The starting design is an antibody Fv modelled against an HTH HARE-type domain-containing protein from Mycoplasmatota, with loops from both chains gathered around a target helix and the loop that follows it. All structures and binding outcomes here are computational estimates, and none has been measured.

Target sequence: MKTMLDVAIEFLLEKSGGSQYMEFDTIFDEVEAQLKPKWEKEAAQKELDYSKIRQNKIGELYRLLTVDSRFERNNQGLWITREGFE

Starting design: VH: EVQLVQSGAEVKKPGASVKVSCKASGYTSTVDNIHWVRQAPGQGLEWIGGINRNTGYAKYRQKFQGRVTMTADTSTSTVYMELSSLRSEDTAVYYCARQVLDYDSDYLSILIGVWGQGTLVTVSS VL: DVQVTQSPSSLSASVGDRVTITCRSSQSIDHKYVGPELSWYLHKPGKAPQLLIYEASNRLSGVPDRFSGSGSGTDFTLTISSLQPEDFATYYCMQEYDKSFTFGQGTKVEIK

Computed backbone of the complex, before any changes:
Amino acid sequence: MKTMLDVAIEFLLEKSGGSQYMEFDTIFDEVEAQLKPKWEKEAAQKELDYSKIRQNKIGELYRLLTVDSRFERNNQGLWITREGFE
Amino acid sequence: EVQLVQSGAEVKKPGASVKVSCKASGYTSTVDNIHWVRQAPGQGLEWIGGINRNTGYAKYRQKFQGRVTMTADTSTSTVYMELSSLRSEDTAVYYCARQVLDYDSDYLSILIGVWGQGTLVTVSS
Amino acid sequence: DVQVTQSPSSLSASVGDRVTITCRSSQSIDHKYVGPELSWYLHKPGKAPQLLIYEASNRLSGVPDRFSGSGSGTDFTLTISSLQPEDFATYYCMQEYDKSFTFGQGTKVEIK
Repeated sequence: MKTMLDVAIEFLLEKSGGSQYMEFDTIFDEVEAQLKPKWEKEAAQKELDYSKIRQNKIGELYRLLTVDSRFERNNQGLWITREGFE
Repeated sequence: EVQLVQSGAEVKKPGASVKVSCKASGYTSTVDNIHWVRQAPGQGLEWIGGINRNTGYAKYRQKFQGRVTMTADTSTSTVYMELSSLRSEDTAVYYCARQVLDYDSDYLSILIGVWGQGTLVTVSS
Repeated sequence: DVQVTQSPSSLSASVGDRVTITCRSSQSIDHKYVGPELSWYLHKPGKAPQLLIYEASNRLSGVPDRFSGSGSGTDFTLTISSLQPEDFATYYCMQEYDKSFTFGQGTKVEIK
């Protein structure tokens, strides 16, 4: 099973060609689409609403992007892969 | 457990440069940023900048832009902070600190909780 | 840069007292996707800084539960519910904004 970061980096490289800035929400929607079955199992196992798990994943992905050197954010809060990363 | 070990104290004259090392023992991760923070006598803590150990990508506080360079040597697991054109105001204890991932509560948290022992740099004529 | 200002600059208290330290940011540091990027550190002479609280209110594992953090927007508080002799130190808030970090000027806590 792919990680959130695996999905995010693949999405940015494949969908934008690596050259287009994207909204965080757009990146997260793709991550959720691919990983939702896993997150639904997690919610059930922990006896939590899916919305609580989803909120935690939003924060987690955002934090990972802010510290991972493969990603950059511009002044408008849009995300891209860092120049020179392939 | 991760530890950060810094090089020893330095005495420098105004106008010189100093290069402080920080060796990270323990594991490495994909999030492997090292930050540098200093404290001058009688002053508070001041962030200087940070570097990703794996890529060498660095970001500096604007105040230090042009005088500071951070580099990483992956073969020795060591990062360096070099400060040039030293002034007496640069006398301080310089700390490196590691930005780490914490999965302890089922949530990813990213925090700066592991610090080196500090390196005293004295700038005097 | 965002500026952070601590209050008070110093205080004296007795063992067992409740101590409150405040940190005010020059602008709101709340994020759309995460909680406030505001941390609290303890610093003793000759020692490295020690992280106590991250994201305004999360206590680091191993930190005694007498330490708590609260606040949002521009106003943040560190509380020590029952001061102990080992809590004599200088306390700093630290704010992250756009990958830059700013420390408050510090609050020195002295035990009477």

Numbering runs sequentially along each chain, without an antibody numbering scheme. Heavy-chain Val31, Gln99 and Ile110 surround target Val67, whose backbone forms a hydrogen bond with heavy-chain Asn33. Light-chain His31, Tyr33 and Val34 cover target Tyr62, while light-chain Lys32 and Glu55 form salt bridges with target Asp25 and Arg63, respectively. Each variant is built on, and compared with, the working design, meaning the best one so far.

What do heavy-chain Asp106→Tyr and Leu108→Gln do? In CDR-H3, Asp106 forms a salt bridge with target Lys46, and Leu108 rests against target Glu60 and Leu64.

Result: The pair is predicted to weaken binding and is dropped. The variant cannot be placed reliably on the target, so its contacts are unknown. Giving up both a charge pair and a nonpolar contact is a plausible cause.

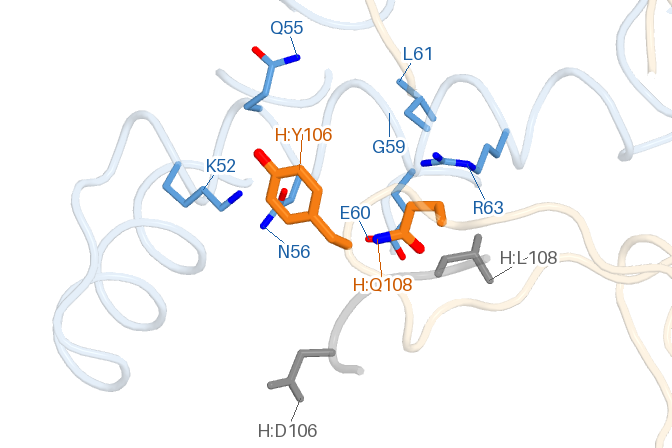
Heavy-chain Asp106→Tyr and Leu108→Gln are overlaid on the earlier pose near target Asn56, Glu60 and Arg63, with old side chains gray, new ones orange and target residues blue. Throughout, dashed lines are the polar contacts of just the one model drawn; only those that persist from model to model count as bonds in the text.

What about heavy-chain Asn33→Met, at the CDR-H1 residue that hydrogen-bonds to the backbone of target Val67?

Result: This mutation is predicted to impair binding, so Asn33 stays. No dependable arrangement of the complex emerges, but methionine lacks the amide that probably anchors this loop.

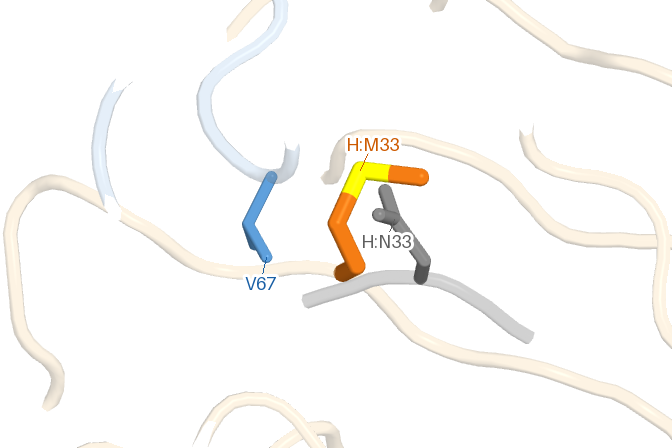
Heavy-chain Asn33→Met is shown beside target Val67.

How does light-chain Glu37→Asp fare? This CDR-L1 glutamate only grazes target Arg63.

Result: It is predicted to be neutral and is not adopted. Asp37 makes no lasting contact. Elsewhere, light-chain Lys99 gains contact with target Val67 and Asp68, and heavy-chain Asp106 loses its salt bridge. The glutamate's extra reach seems to matter little.

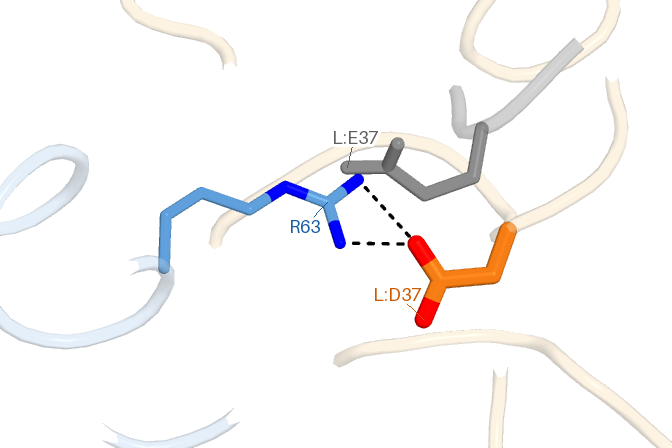
Light-chain Glu37→Asp is shown with target Arg63.

What happens with heavy-chain Asn52→Asp? Asn52, in CDR-H2, lies against Ser69 in the target loop.

Result: The mutation is predicted to strengthen binding greatly and enters the working design. Asp52 keeps the contact and adds hydrogen bonds to both the side chain and backbone of target Ser69. A carboxylate is a strong acceptor, and these bonds apparently outweigh repulsion from nearby target Asp68.

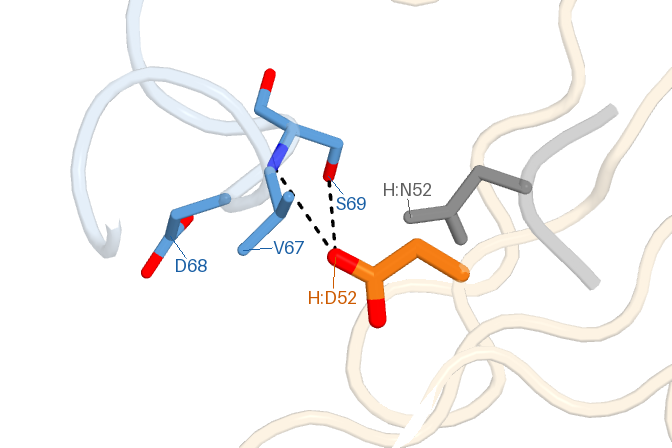
Heavy-chain Asn52→Asp appears with target Val67, Asp68 and Ser69.

What follows from heavy-chain Asn33→Phe, Tyr57→Leu and Ile110→Phe? Asn33 bonds to the target Val67 backbone, Tyr57 in CDR-H2 touches target Ser69 and Arg82, and Ile110 in CDR-H3 sits on target Arg63, Leu64 and Val67.

Result: The set is predicted to be strongly deleterious and is discarded. Leu57 and Phe110 keep the same partners, but Phe33 loses the hydrogen bond and only brushes target Val67, which also loses heavy-chain Gln99. Two new rings may crowd this area, though no single mutation can be blamed.

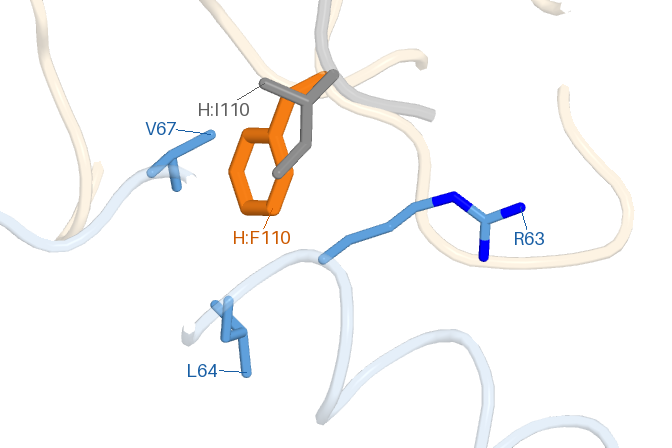
Heavy-chain Ile110→Phe is shown against target Arg63, Leu64 and Val67.

How do heavy-chain Asp52→Leu and Tyr57→Glu compare? Asp52 hydrogen-bonds to target Ser69, and Tyr57 leans on target Ser69 and Arg82.

Result: They are predicted to weaken binding sharply, and neither is kept. The variant's placement is uncertain. Leucine cannot reproduce the aspartate's hydrogen bonds and glutamate lacks the tyrosine's broad ring, so the hold on the target loop probably suffers.

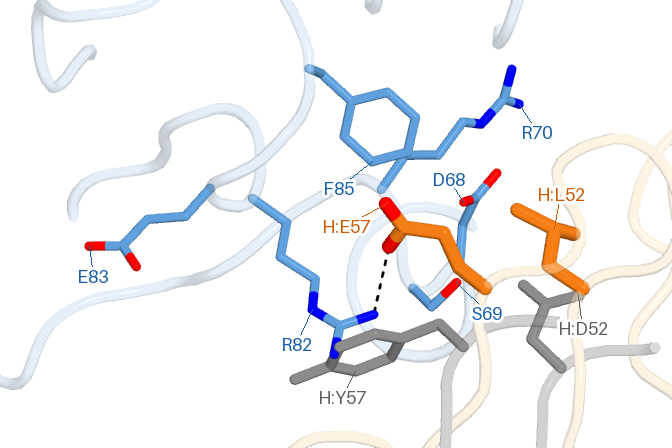
Heavy-chain Asp52→Leu and Tyr57→Glu appear near target Asp68, Ser69, Arg70 and Arg82.

What if heavy-chain Tyr57→Ser is paired with Leu108→Trp? The tyrosine contacts target Ser69 and Arg82, and the leucine target Glu60 and Leu64.

Result: This variant is predicted to impair binding and is set aside. Ser57 has no stable partner, while Trp108 touches target Thr3 and Leu64 and bonds through its backbone to target Glu60. The antibody shifts: heavy-chain Thr30 gains bonds to target Asp68 and Ser69, as heavy-chain Asp52 and Thr55 lose contacts with that serine. The new arrangement seems a poor trade.

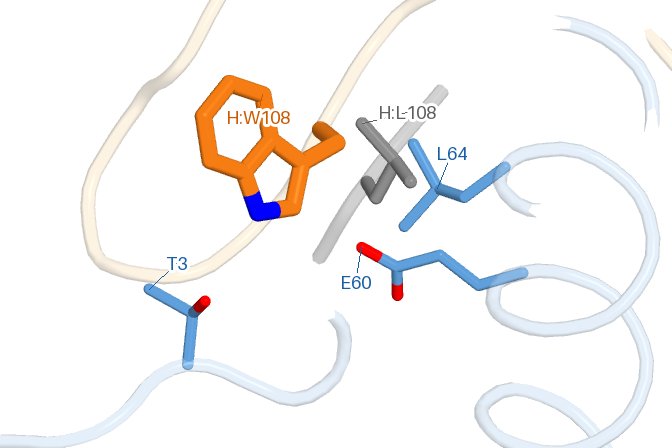
Heavy-chain Leu108→Trp is shown with target Thr3, Glu60 and Leu64, the old binder overlaid on the new pose.

What do light-chain Tyr97→Asp and Asp98→Asn do? These CDR-L3 residues make only glancing contact, with target Asn75 and Arg73 respectively.

Result: Together they are predicted to improve binding, and both are carried forward. Asp97 forms a salt bridge with target Arg73, and Asn98 hydrogen-bonds to that arginine's backbone. Moving the negative charge by one position likely lets the loop engage this target strand in two ways.

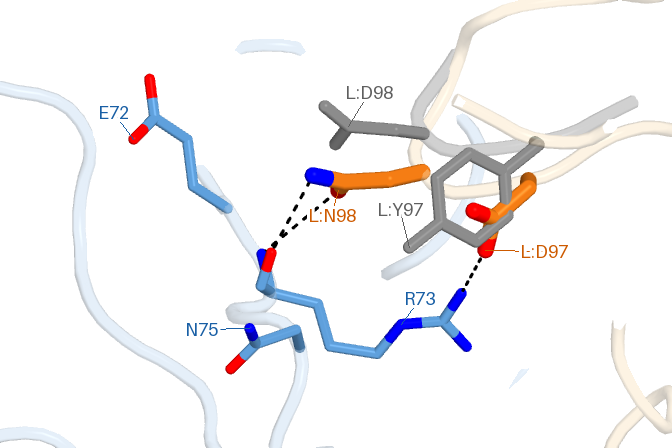
Light-chain Tyr97→Asp and Asp98→Asn appear with target Glu72, Arg73 and Asn75.

How do heavy-chain Asp106→Ser and light-chain Asp97→Pro fare? In the working design, Asp106 has no consistent target contact, and Asp97 pairs with target Arg73.

Result: The combination is predicted to be deleterious and is not retained. Neither new residue holds the target, and light-chain Asn98 loses its bond too. Losing both links to target Arg73 is the likeliest cause, although the serine may contribute.

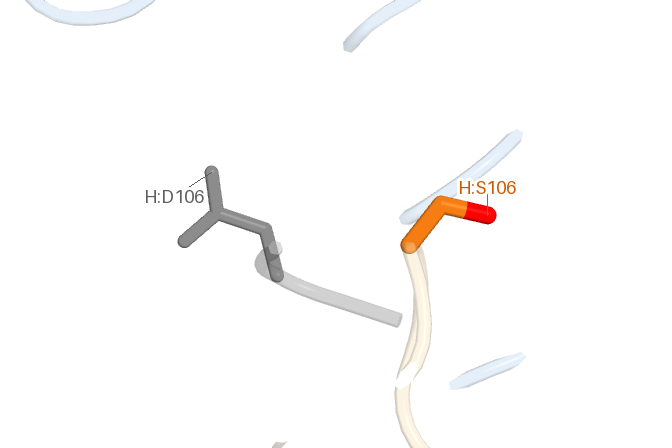
Heavy-chain Asp106→Ser is shown with the old binder overlaid on the new pose and no target residue close enough to draw.

What comes of heavy-chain Val31→Ile and Ile112→Val with light-chain Gly35→Pro? Val31 in CDR-H1 touches target Val67 and Asp68, whereas Ile112 in CDR-H3 and Gly35 in CDR-L1 have no regular target partner.

Result: The trio is predicted to be beneficial and joins the working design. Ile31 keeps the same neighbors, Val112 stays out of contact, and Pro35 skims target Arg63. Heavy-chain Tyr107 gains a hydrogen bond to that arginine, while heavy-chain Leu101 leaves target Leu64 and heavy-chain Asp52 is no longer close to target Asp68. Fuller packing, a stiffer loop or reduced repulsion could each help, but their shares cannot be separated.

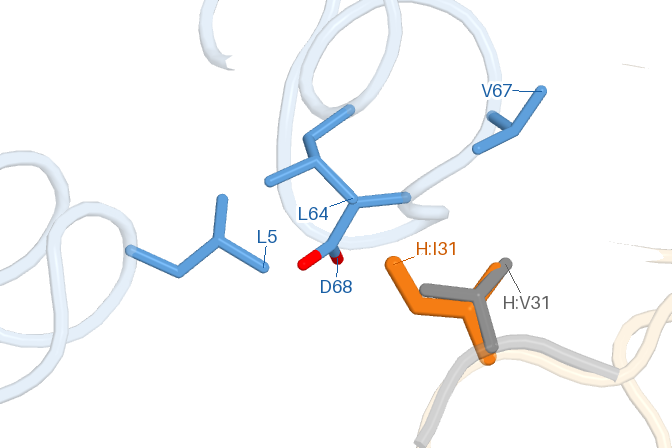
Heavy-chain Val31→Ile is shown with target Leu5, Leu64, Val67 and Asp68.

What about heavy-chain Tyr57→Asn with light-chain Tyr33→Arg and Val34→Trp? Tyr57 meets target Ser69 and Arg82. In CDR-L1, Tyr33 lies against target Phe24, Ile58 and Tyr62 and hydrogen-bonds to target Asp25, while Val34 covers target Gly59, Tyr62 and Arg63.

Result: These mutations are predicted to weaken binding and are left out. Asn57 bonds to target Ser69 but loses target Arg82, Arg33 forms a salt bridge with target Asp25, and Trp34 trades target Tyr62 for Glu60. Heavy-chain Gln99 and Tyr103 also lose contacts. New polar links, here and elsewhere, apparently fail to make up for the disturbed packing.

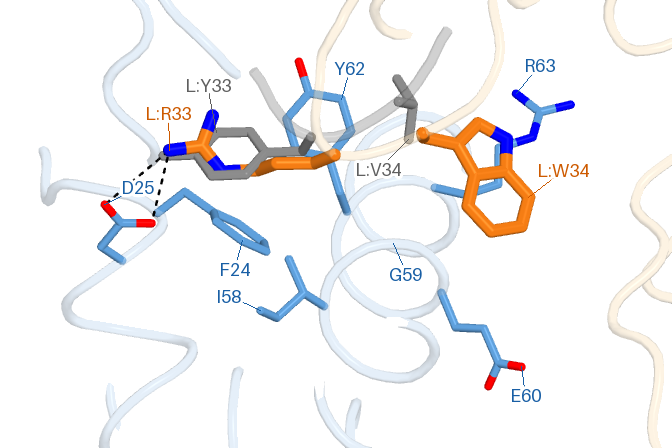
Light-chain Tyr33→Arg and Val34→Trp appear among target Phe24, Asp25, Ile58, Glu60, Tyr62 and Arg63.

What is the effect of heavy-chain Tyr107→Ser and Leu108→Gly with light-chain Asn98→Asp? Both CDR-H3 residues touch and hydrogen-bond to target Arg63, and Leu108 also meets target Glu60 and Leu64. Asn98 bonds to the target Arg73 backbone.

Result: The working design stands, as the set is predicted to impair binding. Ser107 bonds to target Arg63 through its backbone, but Gly108 and Asp98 scarcely reach their former partners, and heavy-chain Tyr103 lets go of target Glu60. Less cover on the helix and the lost strand bond may both matter.

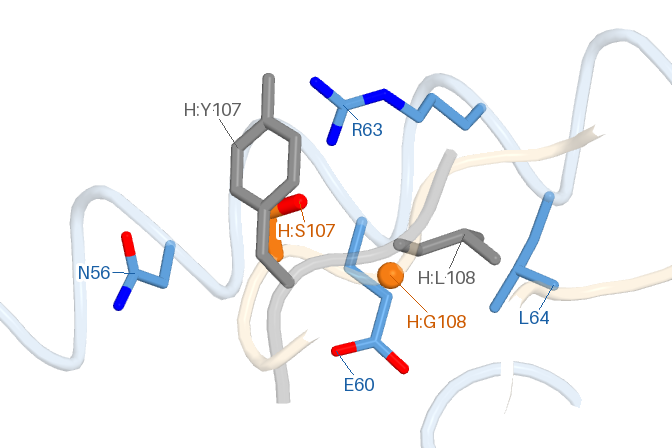
Heavy-chain Tyr107→Ser and Leu108→Gly are shown with target Asn56, Glu60, Arg63 and Leu64.

What does heavy-chain Ile110→Met do alone? The isoleucine sits against target Arg63 and Val67.

Result: It is predicted to weaken binding severely, so Ile110 remains. Met110 hardly engages either residue, and light-chain Lys99 also slips off target Val67, despite some gains elsewhere. Since both side chains are nonpolar and similar in size, the site probably favors isoleucine's branched shape over a flexible chain.

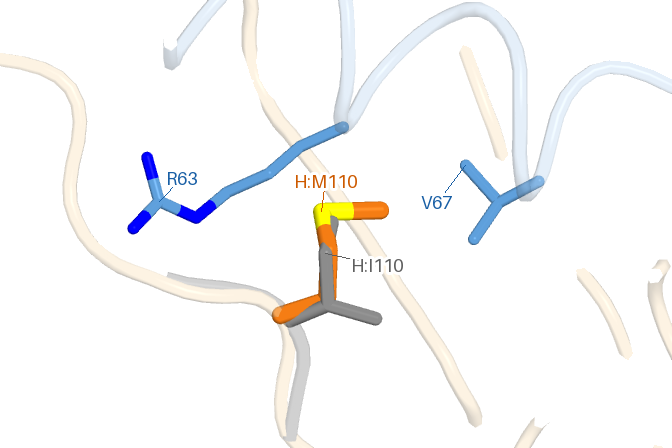
Heavy-chain Ile110→Met appears beside target Arg63 and Val67.

How do heavy-chain Ile31→Val and Tyr107→Ser fare with light-chain Asn98→Asp? Ile31 contacts target Val67 and Asp68, Tyr107 holds target Arg63, and Asn98 bonds to the target Arg73 backbone.

Result: The variant is predicted to be deleterious and is dropped. Val31 retains only target Val67, Ser107 disengages, and Asp98 merely grazes target Arg73. Heavy-chain Tyr103 again loses target Glu60, so several losses probably add up.

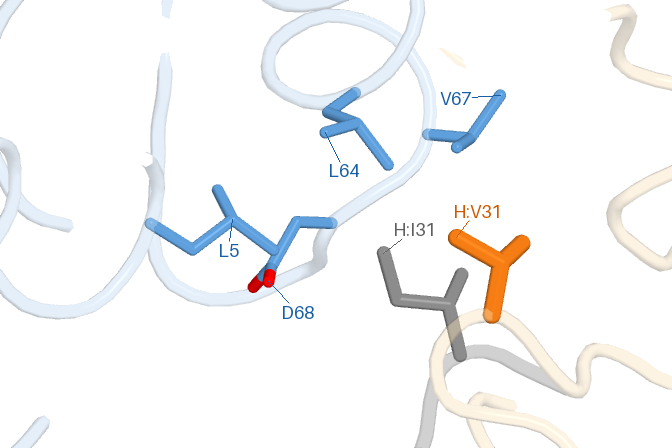
Heavy-chain Ile31→Val is shown near target Leu5, Leu64, Val67 and Asp68.

What happens with heavy-chain Ile110→Gln and light-chain Lys32→Tyr and Asp97→Gln? Ile110 rests on target Arg63 and Val67, while Lys32 in CDR-L1 and Asp97 form salt bridges with target Asp25 and Arg73, respectively.

Result: They are predicted to impair binding greatly, and none is adopted. Gln110 keeps only target Val67, and neither Tyr32 nor Gln97 finds a lasting partner. Removing two charge pairs while putting a polar group in a nonpolar spot could explain the large effect.

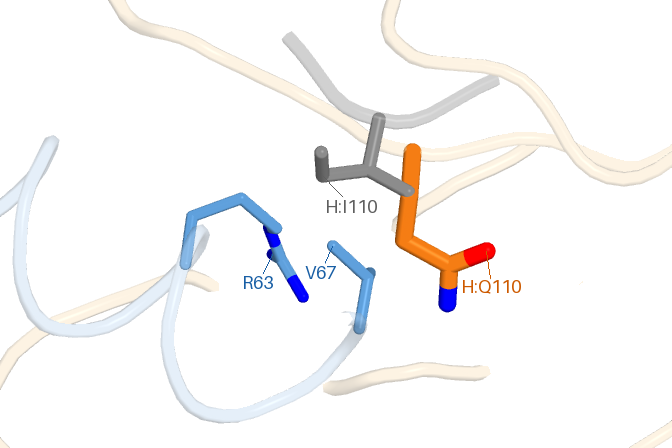
Heavy-chain Ile110→Gln is shown with target Arg63 and Val67.

What follows from heavy-chain Ile31→Val and Tyr103→Met with light-chain Asp97→Pro? Ile31 touches target Val67 and Asp68, Tyr103 in CDR-H3 lies against and hydrogen-bonds to target Glu60, and Asp97 pairs with target Arg73.

Result: This combination is predicted to weaken binding and is not kept. Val31 loses target Asp68, Met103 and Pro97 make no persistent contact, and heavy-chain Asp106 loses its links to target Lys46 and Asn56. The missing polar interactions are a likely cause.

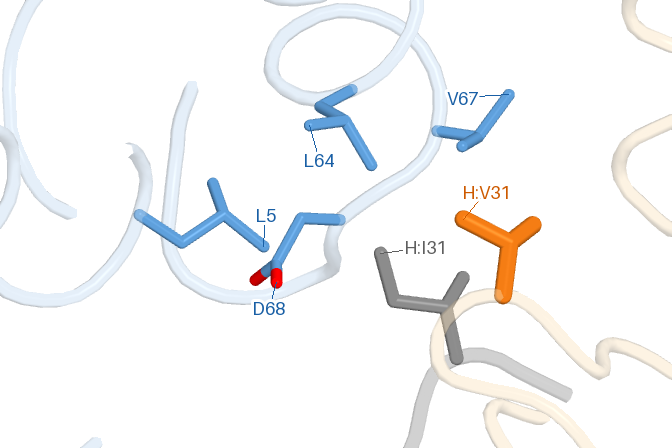
Heavy-chain Ile31→Val appears with target Leu5, Leu64, Val67 and Asp68.

Which design is best overall? It carries heavy-chain Val31→Ile, Asn52→Asp and Ile112→Val with light-chain Gly35→Pro, Tyr97→Asp and Asp98→Asn. It is predicted to bind far more strongly than the starting design, and its interface is modelled with confidence.

Final design: VH: EVQLVQSGAEVKKPGASVKVSCKASGYTSTIDNIHWVRQAPGQGLEWIGGIDRNTGYAKYRQKFQGRVTMTADTSTSTVYMELSSLRSEDTAVYYCARQVLDYDSDYLSILVGVWGQGTLVTVSS VL: DVQVTQSPSSLSASVGDRVTITCRSSQSIDHKYVPPELSWYLHKPGKAPQLLIYEASNRLSGVPDRFSGSGSGTDFTLTISSLQPEDFATYYCMQEDNKSFTFGQGTKVEIK

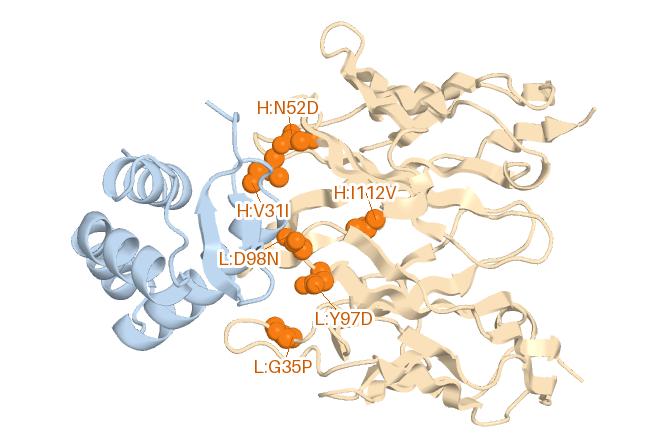
The whole final complex shows the target in pale blue, the binder in pale orange and side chains that differ from the start as orange spheres.

What does this target want from a binder? The predictions favor snug nonpolar packing around target Arg63, Leu64 and Val67, flanked by well-placed polar groups. Single mutations give the clearest evidence, all on the heavy chain: a branched isoleucine at 110, an asparagine at 33 for the target Val67 backbone, and an aspartate at 52 for target Ser69.

Combined mutations lend less direct support to heavy-chain Ile31 and Leu108 for packing, and to heavy-chain tyrosines at 57, 103 and 107, facing target Arg82, Glu60 and Arg63. On the light chain, they favor Tyr33 and Val34 over target Tyr62, Lys32 opposite target Asp25, and Asp97 with Asn98 at target Arg73.

The predictions argue against replacing short hydrogen-bonding residues with nonpolar ones, trimming the contacting tyrosines, or removing the light-chain salt bridges. Added bulk is no substitute for fit, and at heavy-chain 110 even a nonpolar residue of similar size is predicted to cost much of the binding.